# Editing a minibinder against a bacterial Ig-like domain

E25 stands out on this target: it is an acidic side chain in a patch made mostly of tyrosines, threonines and small residues. A binder that settles here has to answer that negative charge and also fit closely against the strands and loops around it. The target is a bacterial Ig-like domain-containing protein from Streptomycetaceae.

Target sequence: MPAVTQDYLGPAYATAGEAFSAVLEVSADTALTVQTLTVAVRDSAGNNQDFHGAHNVVITQAGYTLTTAAKSFNAGTYTIFGAYQEGGIWYNLPSAIMVIGSP

The binder is a 91-residue minibinder that meets the target mainly through its strands.

Starting binder: DEEFEEFFAEANAKAASIDSGEEATYTLILALIDENDGVTSDQFDVTATSIAEAFAAVRDRIDDGAVRLHVSVYRKEDGEEVASVGKAKKR

In the starting model, the binder's R68 forms a salt bridge with the target's E25 and lies against Y8, while the binder's H70 hydrogen-bonds to E25. On binder strand 2, D37 and V39 pair backbone to backbone with the target's A12 and Y13. Nothing here was measured in a lab: the structures are computed, and each effect is called from how a structure prediction model rates the interface. Each round below changes the running best, so try to guess the answer before reading it.

1. Q: The first round combines A31R + D37S + S84N. The binder's A31, on strand 1, lightly touches the target's S21, V23 and T67. D37 hydrogen-bonds to Y8 and sits against A12, and S84, on strand 4, hydrogen-bonds to the backbone of T65. Could you please describe how the A31R + D37S + S84N variant is predicted to fare against the target compared with the running best?

A: It is predicted to fare worse, so the starting design stays. The model no longer places the variant reliably, so no new contacts can be read. Serine lacks aspartate's charge and arginine is far bulkier than alanine, and either could plausibly hurt, but the round cannot separate them.

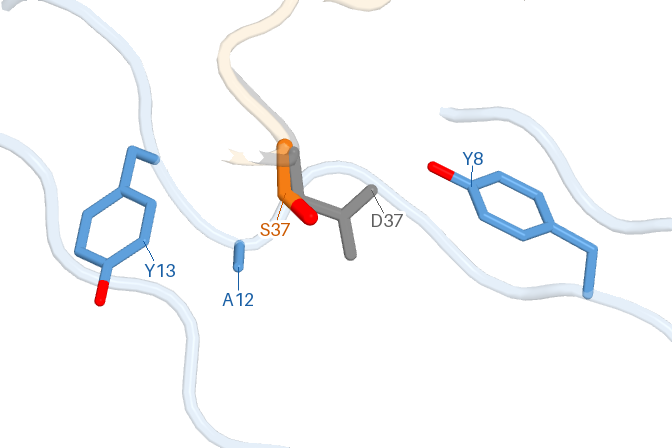
Close-up of D37S, with the variant laid onto the earlier design's pose, the old side chain in gray, the new one in orange and the target's Y8, A12 and Y13 in blue. Here and below, any dashes link polar atoms that lie close in one sampled model; some don't hold up in repeat predictions, and the text doesn't count them.

2. Q: Now a single mutation, G38N. The binder's G38 lies between D37 and V39 on strand 2, just within reach of the target's P11 and Y13. If it isn't too much trouble, could you let me know whether G38N is likely to hurt the predicted interaction with the target?

A: Yes, it likely hurts it, and the starting design remains the running best. The variant's placement is too uncertain to show what N38 touches. A probable reason is size: glycine has no side chain, and asparagine brings one into a tight spot.

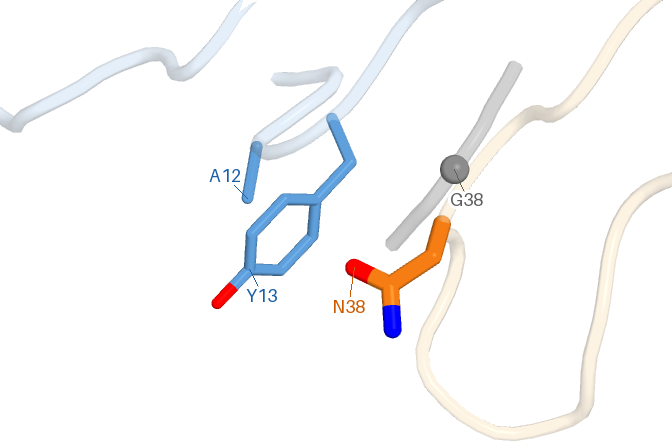
Close-up of G38N beside the target's A12 and Y13.

3. Q: The binder's E81 sits in a loop and hydrogen-bonds to the target's Y64. With E81K, does the variant still hold onto the target as well as before, by prediction?

A: No, it is predicted to hold on less well, and E81 is kept. The model gives no dependable position for K81. The plainest difference is the charge, which flips from negative to positive, and that may not suit this edge of the interface.

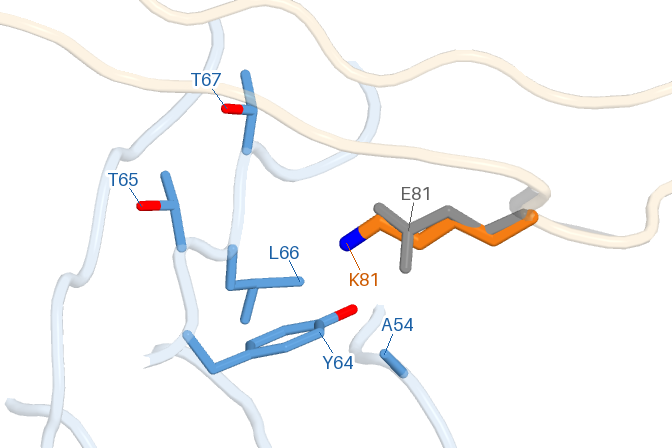
Close-up of E81K, laid onto the earlier design's pose, with the target's A54, Y64, T65, L66 and T67.

4. Q: This round joins V39A + E81P + G86L. The binder's V39 rests on the target's P11 and F20 and pairs through its backbone with Y13. E81 has its hydrogen bond to Y64, and G86, on strand 4, brushes E25 and T65. Is V39A + E81P + G86L a neutral change as far as predicted binding goes?

A: No, it's predicted to be detrimental, and none of the three is carried forward. The new contacts can't be trusted. Alanine offers less nonpolar surface to P11 and F20 than valine does, which may contribute, but the share of each mutation is unknown.

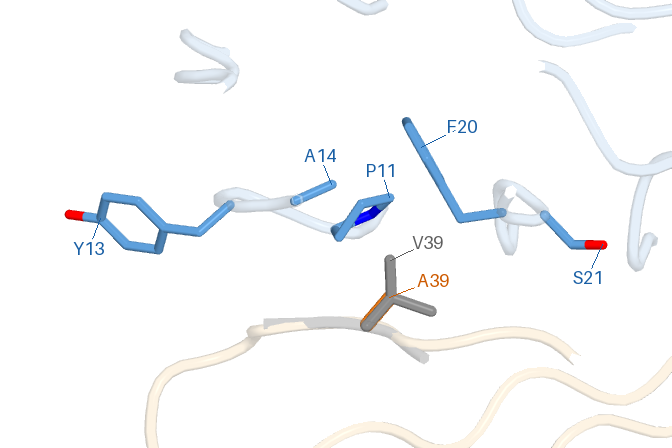
Close-up of V39A, laid onto the earlier design's pose, with the target's P11, Y13, A14, F20 and S21.

5. Q: E3 is on the binder's first helix, with no lasting contact to the target. Would E3L leave the binder binding the target any differently from the running best, as the model sees it?

A: No, essentially no differently, so the starting design stays in place. L3 makes no lasting contact with the target either, which fits a level result.

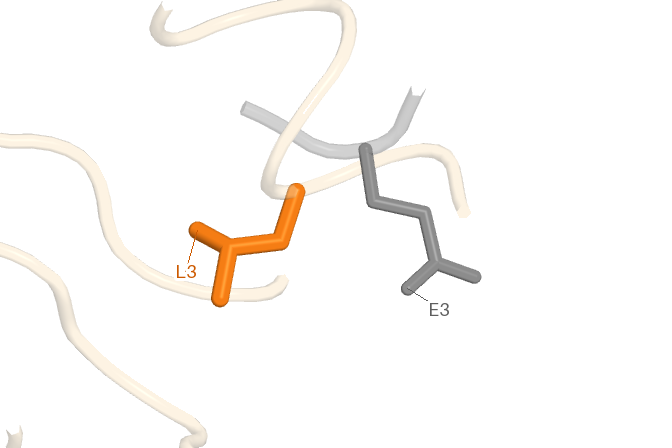
Close-up of E3L, where no target residue is close enough to be drawn.

6. Q: Four mutations arrive together: D37I + Y74F + E81D + S84G. In the binder, D37 hydrogen-bonds to the target's Y8, E81 to Y64, and S84 to the backbone of T65, while Y74, on strand 3, grazes T67. Sorry for my English, but I want to ask: after the D37I + Y74F + E81D + S84G mutations, is the predicted binding to the target going down?

A: Yes, it is predicted to go down, and the running best is unchanged. The variant has no reliable pose. Isoleucine and glycine have no polar side-chain group to replace the hydrogen bonds of D37 and S84, a likely cost, though the four effects stay tangled.

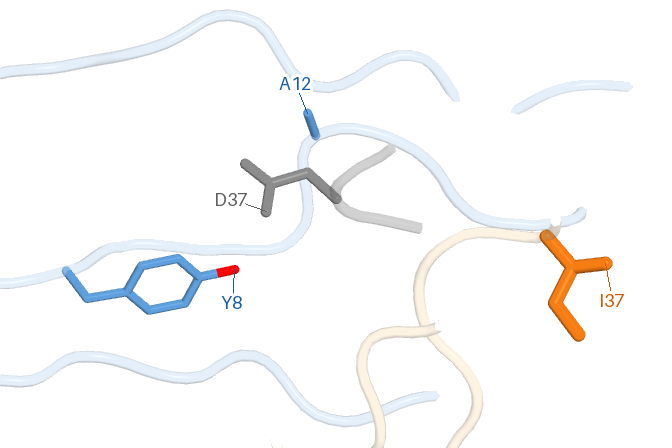
Close-up of D37I, laid onto the earlier design's pose, with the target's Y8 and A12.

7. Q: Next comes I29V + D34S + H70Y + E81S. The binder's I29, on strand 1, rests on the target's A69, and D34 has no lasting contact. H70, on strand 3, sits against V23, E25 and T65 and hydrogen-bonds to E25. E81 hydrogen-bonds to Y64. Could you please describe how the I29V + D34S + H70Y + E81S variant is predicted to fare compared with the running best?

A: It is predicted to fare better, and all four mutations enter the running best. Y70 keeps the hydrogen bond to E25 and now also lies against Y8 and T67. V29 makes only light contact with S21, T67 and T68, S34 touches nothing lasting, and S81 loses the bond to Y64. The larger aromatic ring at 70 is a reasonable explanation, not an isolated one.

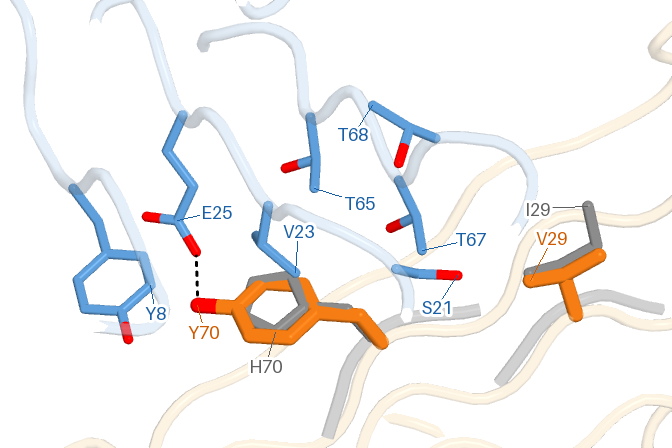
Close-up of H70Y and I29V with the target's Y8, S21, V23, E25, T65, T67 and T68.

8. Q: V29R changes the binder's new valine, which lightly meets the target's S21, T67 and T68. If it isn't too much trouble, could you let me know whether V29R is likely to hurt the predicted interaction with the target?

A: Yes, it likely hurts it, and by a large margin, so V29 stays. The model cannot settle where R29 goes. A long, charged side chain probably fits poorly where a small nonpolar one sat.

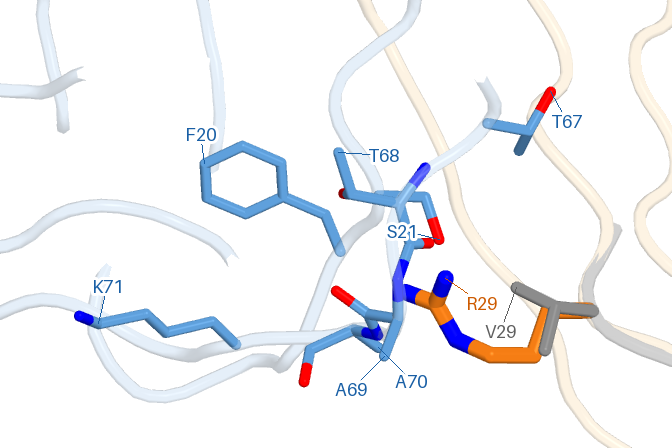
Close-up of V29R, laid onto the earlier design's pose, with the target's F20, S21, T67, T68, A69, A70 and K71.

9. Q: Consider N36I + G38M + R68Y. The binder's N36, in a loop, touches the target's Y13 lightly, as G38 does P11 and Y13. R68, on strand 3, lies on Y8 and forms the salt bridge with E25. Does the N36I + G38M + R68Y variant still hold onto the target as well as before, by prediction?

A: No, it is predicted to hold on far less well, and the running best stands. Its contacts can't be read with confidence. Tyrosine has no positive charge to pair with E25, a likely part of the loss, but the other two mutations may share it.

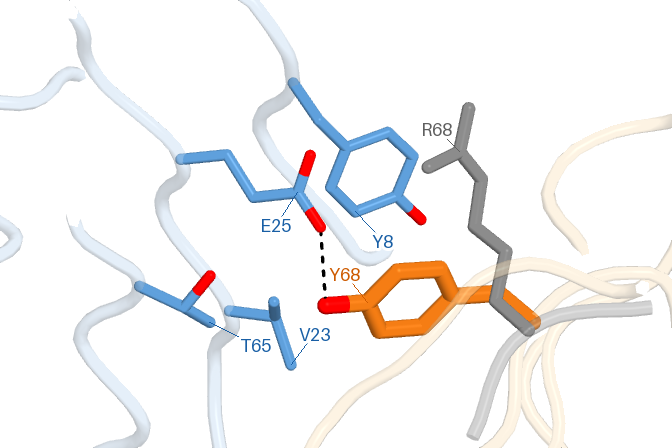
Close-up of R68Y with the target's Y8, V23, E25 and T65.

10. Q: R68F changes that same arginine alone, with its salt bridge to the target's E25 and its packing on Y8. Is R68F a neutral change as far as predicted binding goes?

A: No, it's predicted to be strongly detrimental, and R68 is retained. F68 has no trustworthy pose. Phenylalanine could still offer a ring to Y8, but it cannot answer the charge of E25, which probably matters more.

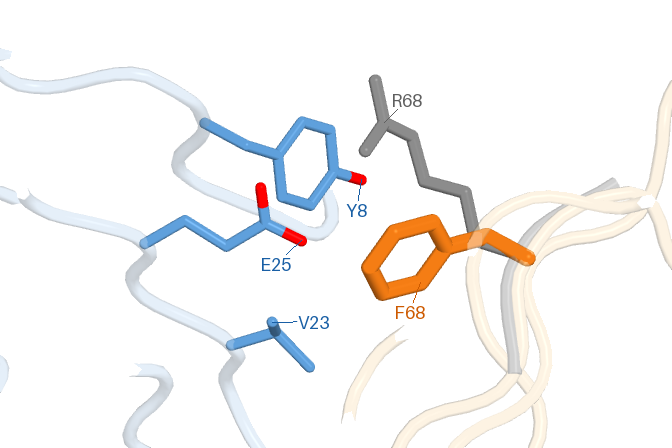
Close-up of R68F, laid onto the earlier design's pose, with the target's Y8, V23 and E25.

11. Q: Here V29F + I33N + R68S + V71A are combined. The binder's V29 touches S21, T67 and T68 lightly, I33 grazes Y8, and V71 grazes T67, while R68 pairs with E25. Would V29F + I33N + R68S + V71A leave the binder binding the target any differently from the running best, by prediction?

A: Yes, far more weakly, so all four are dropped. No clear placement emerges. Serine removes the positive charge facing E25, a likely contributor, though the others can't be ruled out.

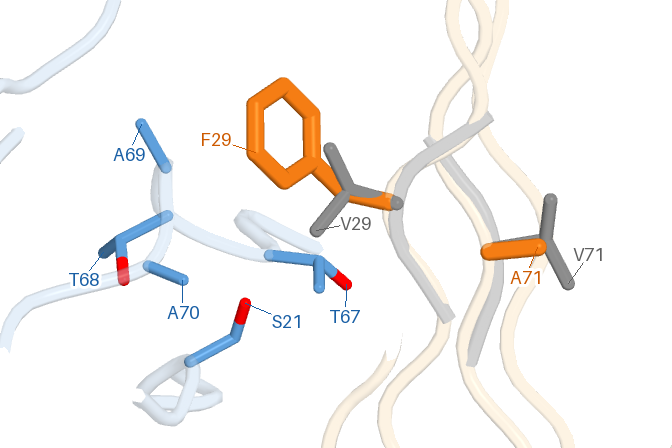
Close-up of V29F and V71A, laid onto the earlier design's pose, with the target's S21, T67, T68, A69 and A70.

12. Q: V29N puts a polar, uncharged side chain near the target's S21, T67 and T68. Sorry for my English, but I want to ask: after the V29N mutation, is the predicted binding to the target going down?

A: Yes, it is predicted to go down, and steeply, so valine stays. The model doesn't commit to a pose for N29. Since the change is mainly one of polarity, this spot seems to prefer a nonpolar side chain.

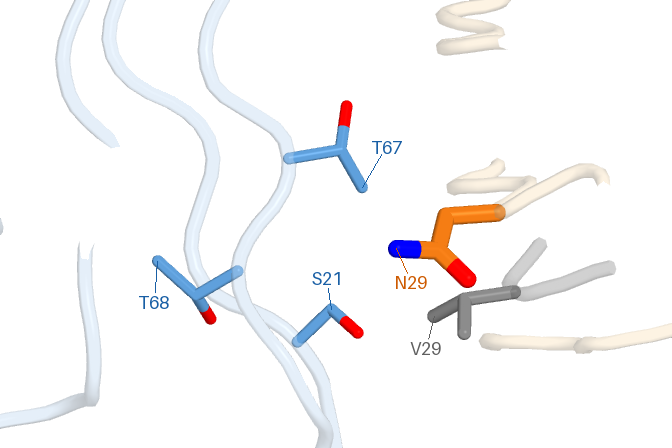
Close-up of V29N with the target's S21, T67 and T68.

13. Q: This round takes V39A + T49S + A54L + R68Q. The binder's V39 now rests on the target's P11, A14 and F20, and R68 holds E25 and Y8. T49, in a loop, and A54, on helix 2, have no lasting contact. Could you please describe how the V39A + T49S + A54L + R68Q variant is predicted to fare compared with the running best?

A: It is predicted to fare far worse, and nothing is carried forward. The interface can't be resolved. Glutamine is polar but uncharged, so the salt bridge to E25 is gone, and alanine trims the packing at 39. Either loss may count.

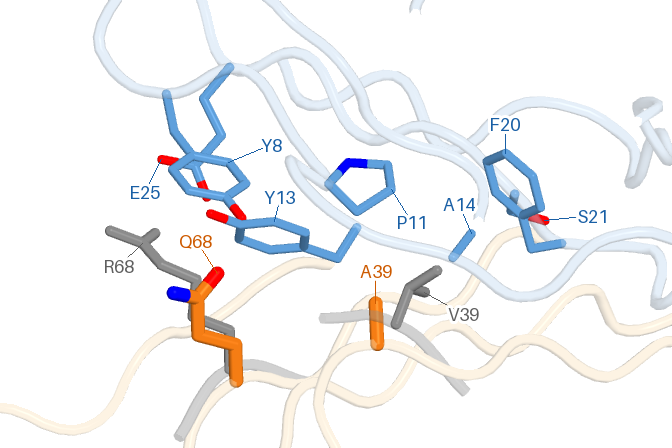
Close-up of V39A and R68Q, laid onto the earlier design's pose, with the target's Y8, P11, Y13, A14, F20, S21 and E25.

14. Q: E2D + L30I + S72H comes next. The binder's E2, on helix 1, and L30, on strand 1, have no lasting contact. S72, on strand 3, hydrogen-bonds to the backbone of the target's T67. If it isn't too much trouble, could you let me know whether E2D + L30I + S72H is likely to hurt the predicted interaction?

A: No, it should actually help, by prediction, and all three join the running best. H72 keeps the bond to T67's backbone and adds packing on L66 and T67. Elsewhere, the binder's Q43 gains a hydrogen bond to the backbone of A70, and S81 gains one to Y64. Histidine's larger ring is the likeliest source, since D2 and I30 still touch nothing lasting.

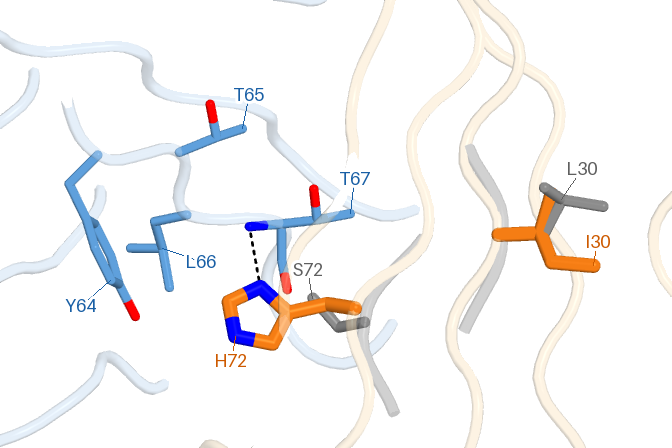
Close-up of S72H and L30I with the target's Y64, T65, L66 and T67.

15. Q: A31F replaces the small strand 1 alanine that lightly meets the target's S21, V23 and T67. Does the A31F variant still hold onto the target as well as before, by prediction?

A: No, it is predicted to hold on far less well, so A31 remains. F31 has no settled position. The likely problem is bulk, with a large ring where there is room for little more than a methyl group.

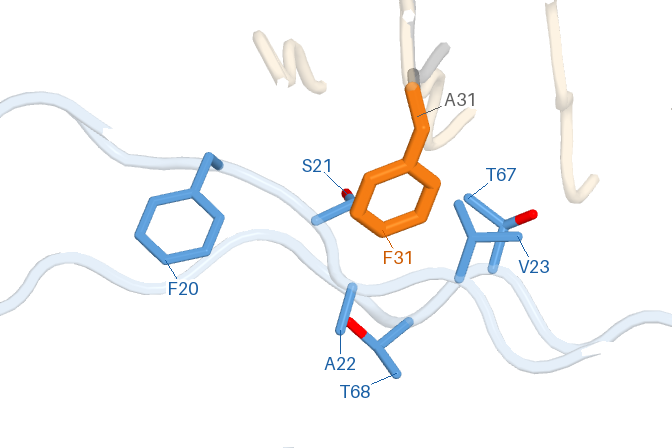
Close-up of A31F, laid onto the earlier design's pose, with the target's F20, S21, A22, V23, T67 and T68.

16. Q: Now D37V + S41D + Y70E. The binder's D37 hydrogen-bonds to the target's Y8 and to A12's backbone. S41 sits on F20 and hydrogen-bonds to S21's backbone. Y70 packs on V23, E25, T65 and T67 and hydrogen-bonds to E25. Is D37V + S41D + Y70E a neutral change as far as predicted binding goes?

A: No, it's predicted to be strongly detrimental, and the running best holds. The variant can't be placed with confidence. E70 would set a negative charge near E25, so repulsion is a fair guess, but the three mutations aren't separated.

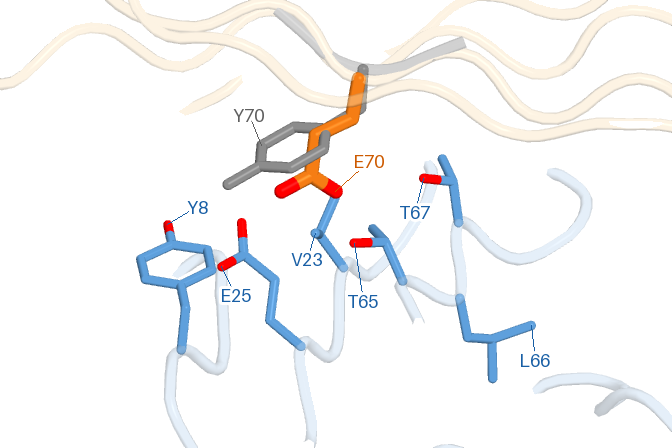
Close-up of Y70E, laid onto the earlier design's pose, with the target's Y8, V23, E25, T65, L66 and T67.

17. Q: E3L returns, this time on the improved background. The binder's E3 still has no lasting contact with the target. Would E3L leave the binder binding the target any differently from the running best, by prediction?

A: Yes, far more strongly, and L3 is carried forward. Yet L3 touches nothing lasting on the target, so its contacts don't explain the gain. The same mutation made no real difference in round 5, so its predicted effect seems to depend on the rest of the binder.

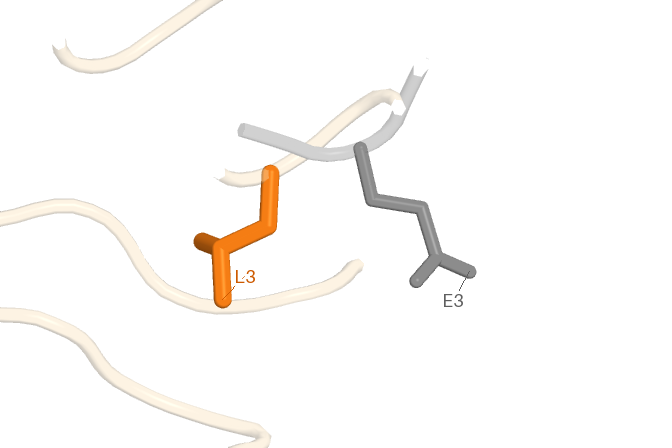
Close-up of E3L on the later background, where no target residue is close enough to be drawn.

The overall best is the design from round 17, predicted to be far better than the start. It carries E2D, E3L, I29V, L30I, D34S, H70Y, S72H and E81S.

Final binder: DDLFEEFFAEANAKAASIDSGEEATYTLVIALISENDGVTSDQFDVTATSIAEAFAAVRDRIDDGAVRLYVHVYRKEDGESVASVGKAKKR

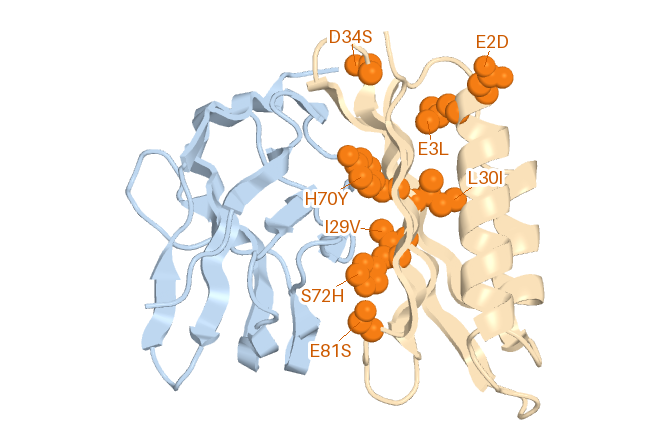
The whole final complex, with the target in pale blue, the binder in pale orange and the side chains that differ from the start as orange spheres.

What does this target want from a binder? The predictions favor a positive charge facing E25. Arginine at 68 fills that role, and every uncharged replacement tried there goes with a large predicted loss, including phenylalanine on its own. Beside it, position 70 favors an aromatic side chain that can also hydrogen-bond to E25; tyrosine came in with a gain, though in company, and glutamate is best avoided. Histidine at 72 looks useful against L66 and T67, again without being isolated.

Along strand 2, the safest course is to keep D37 for Y8, G38 for its small size and V39 for P11 and F20. Only the G38 result includes a single-mutation test. On strand 1, position 29 favors a modest nonpolar side chain over arginine or asparagine, and position 31 favors alanine over anything bulky. At 81, serine is compatible with the gains while lysine is not favored, and S84 is worth keeping, though it was only changed alongside other residues. Finally, leucine at 3 is a reminder that a position far from the target can still matter to the prediction, for reasons the contacts don't show.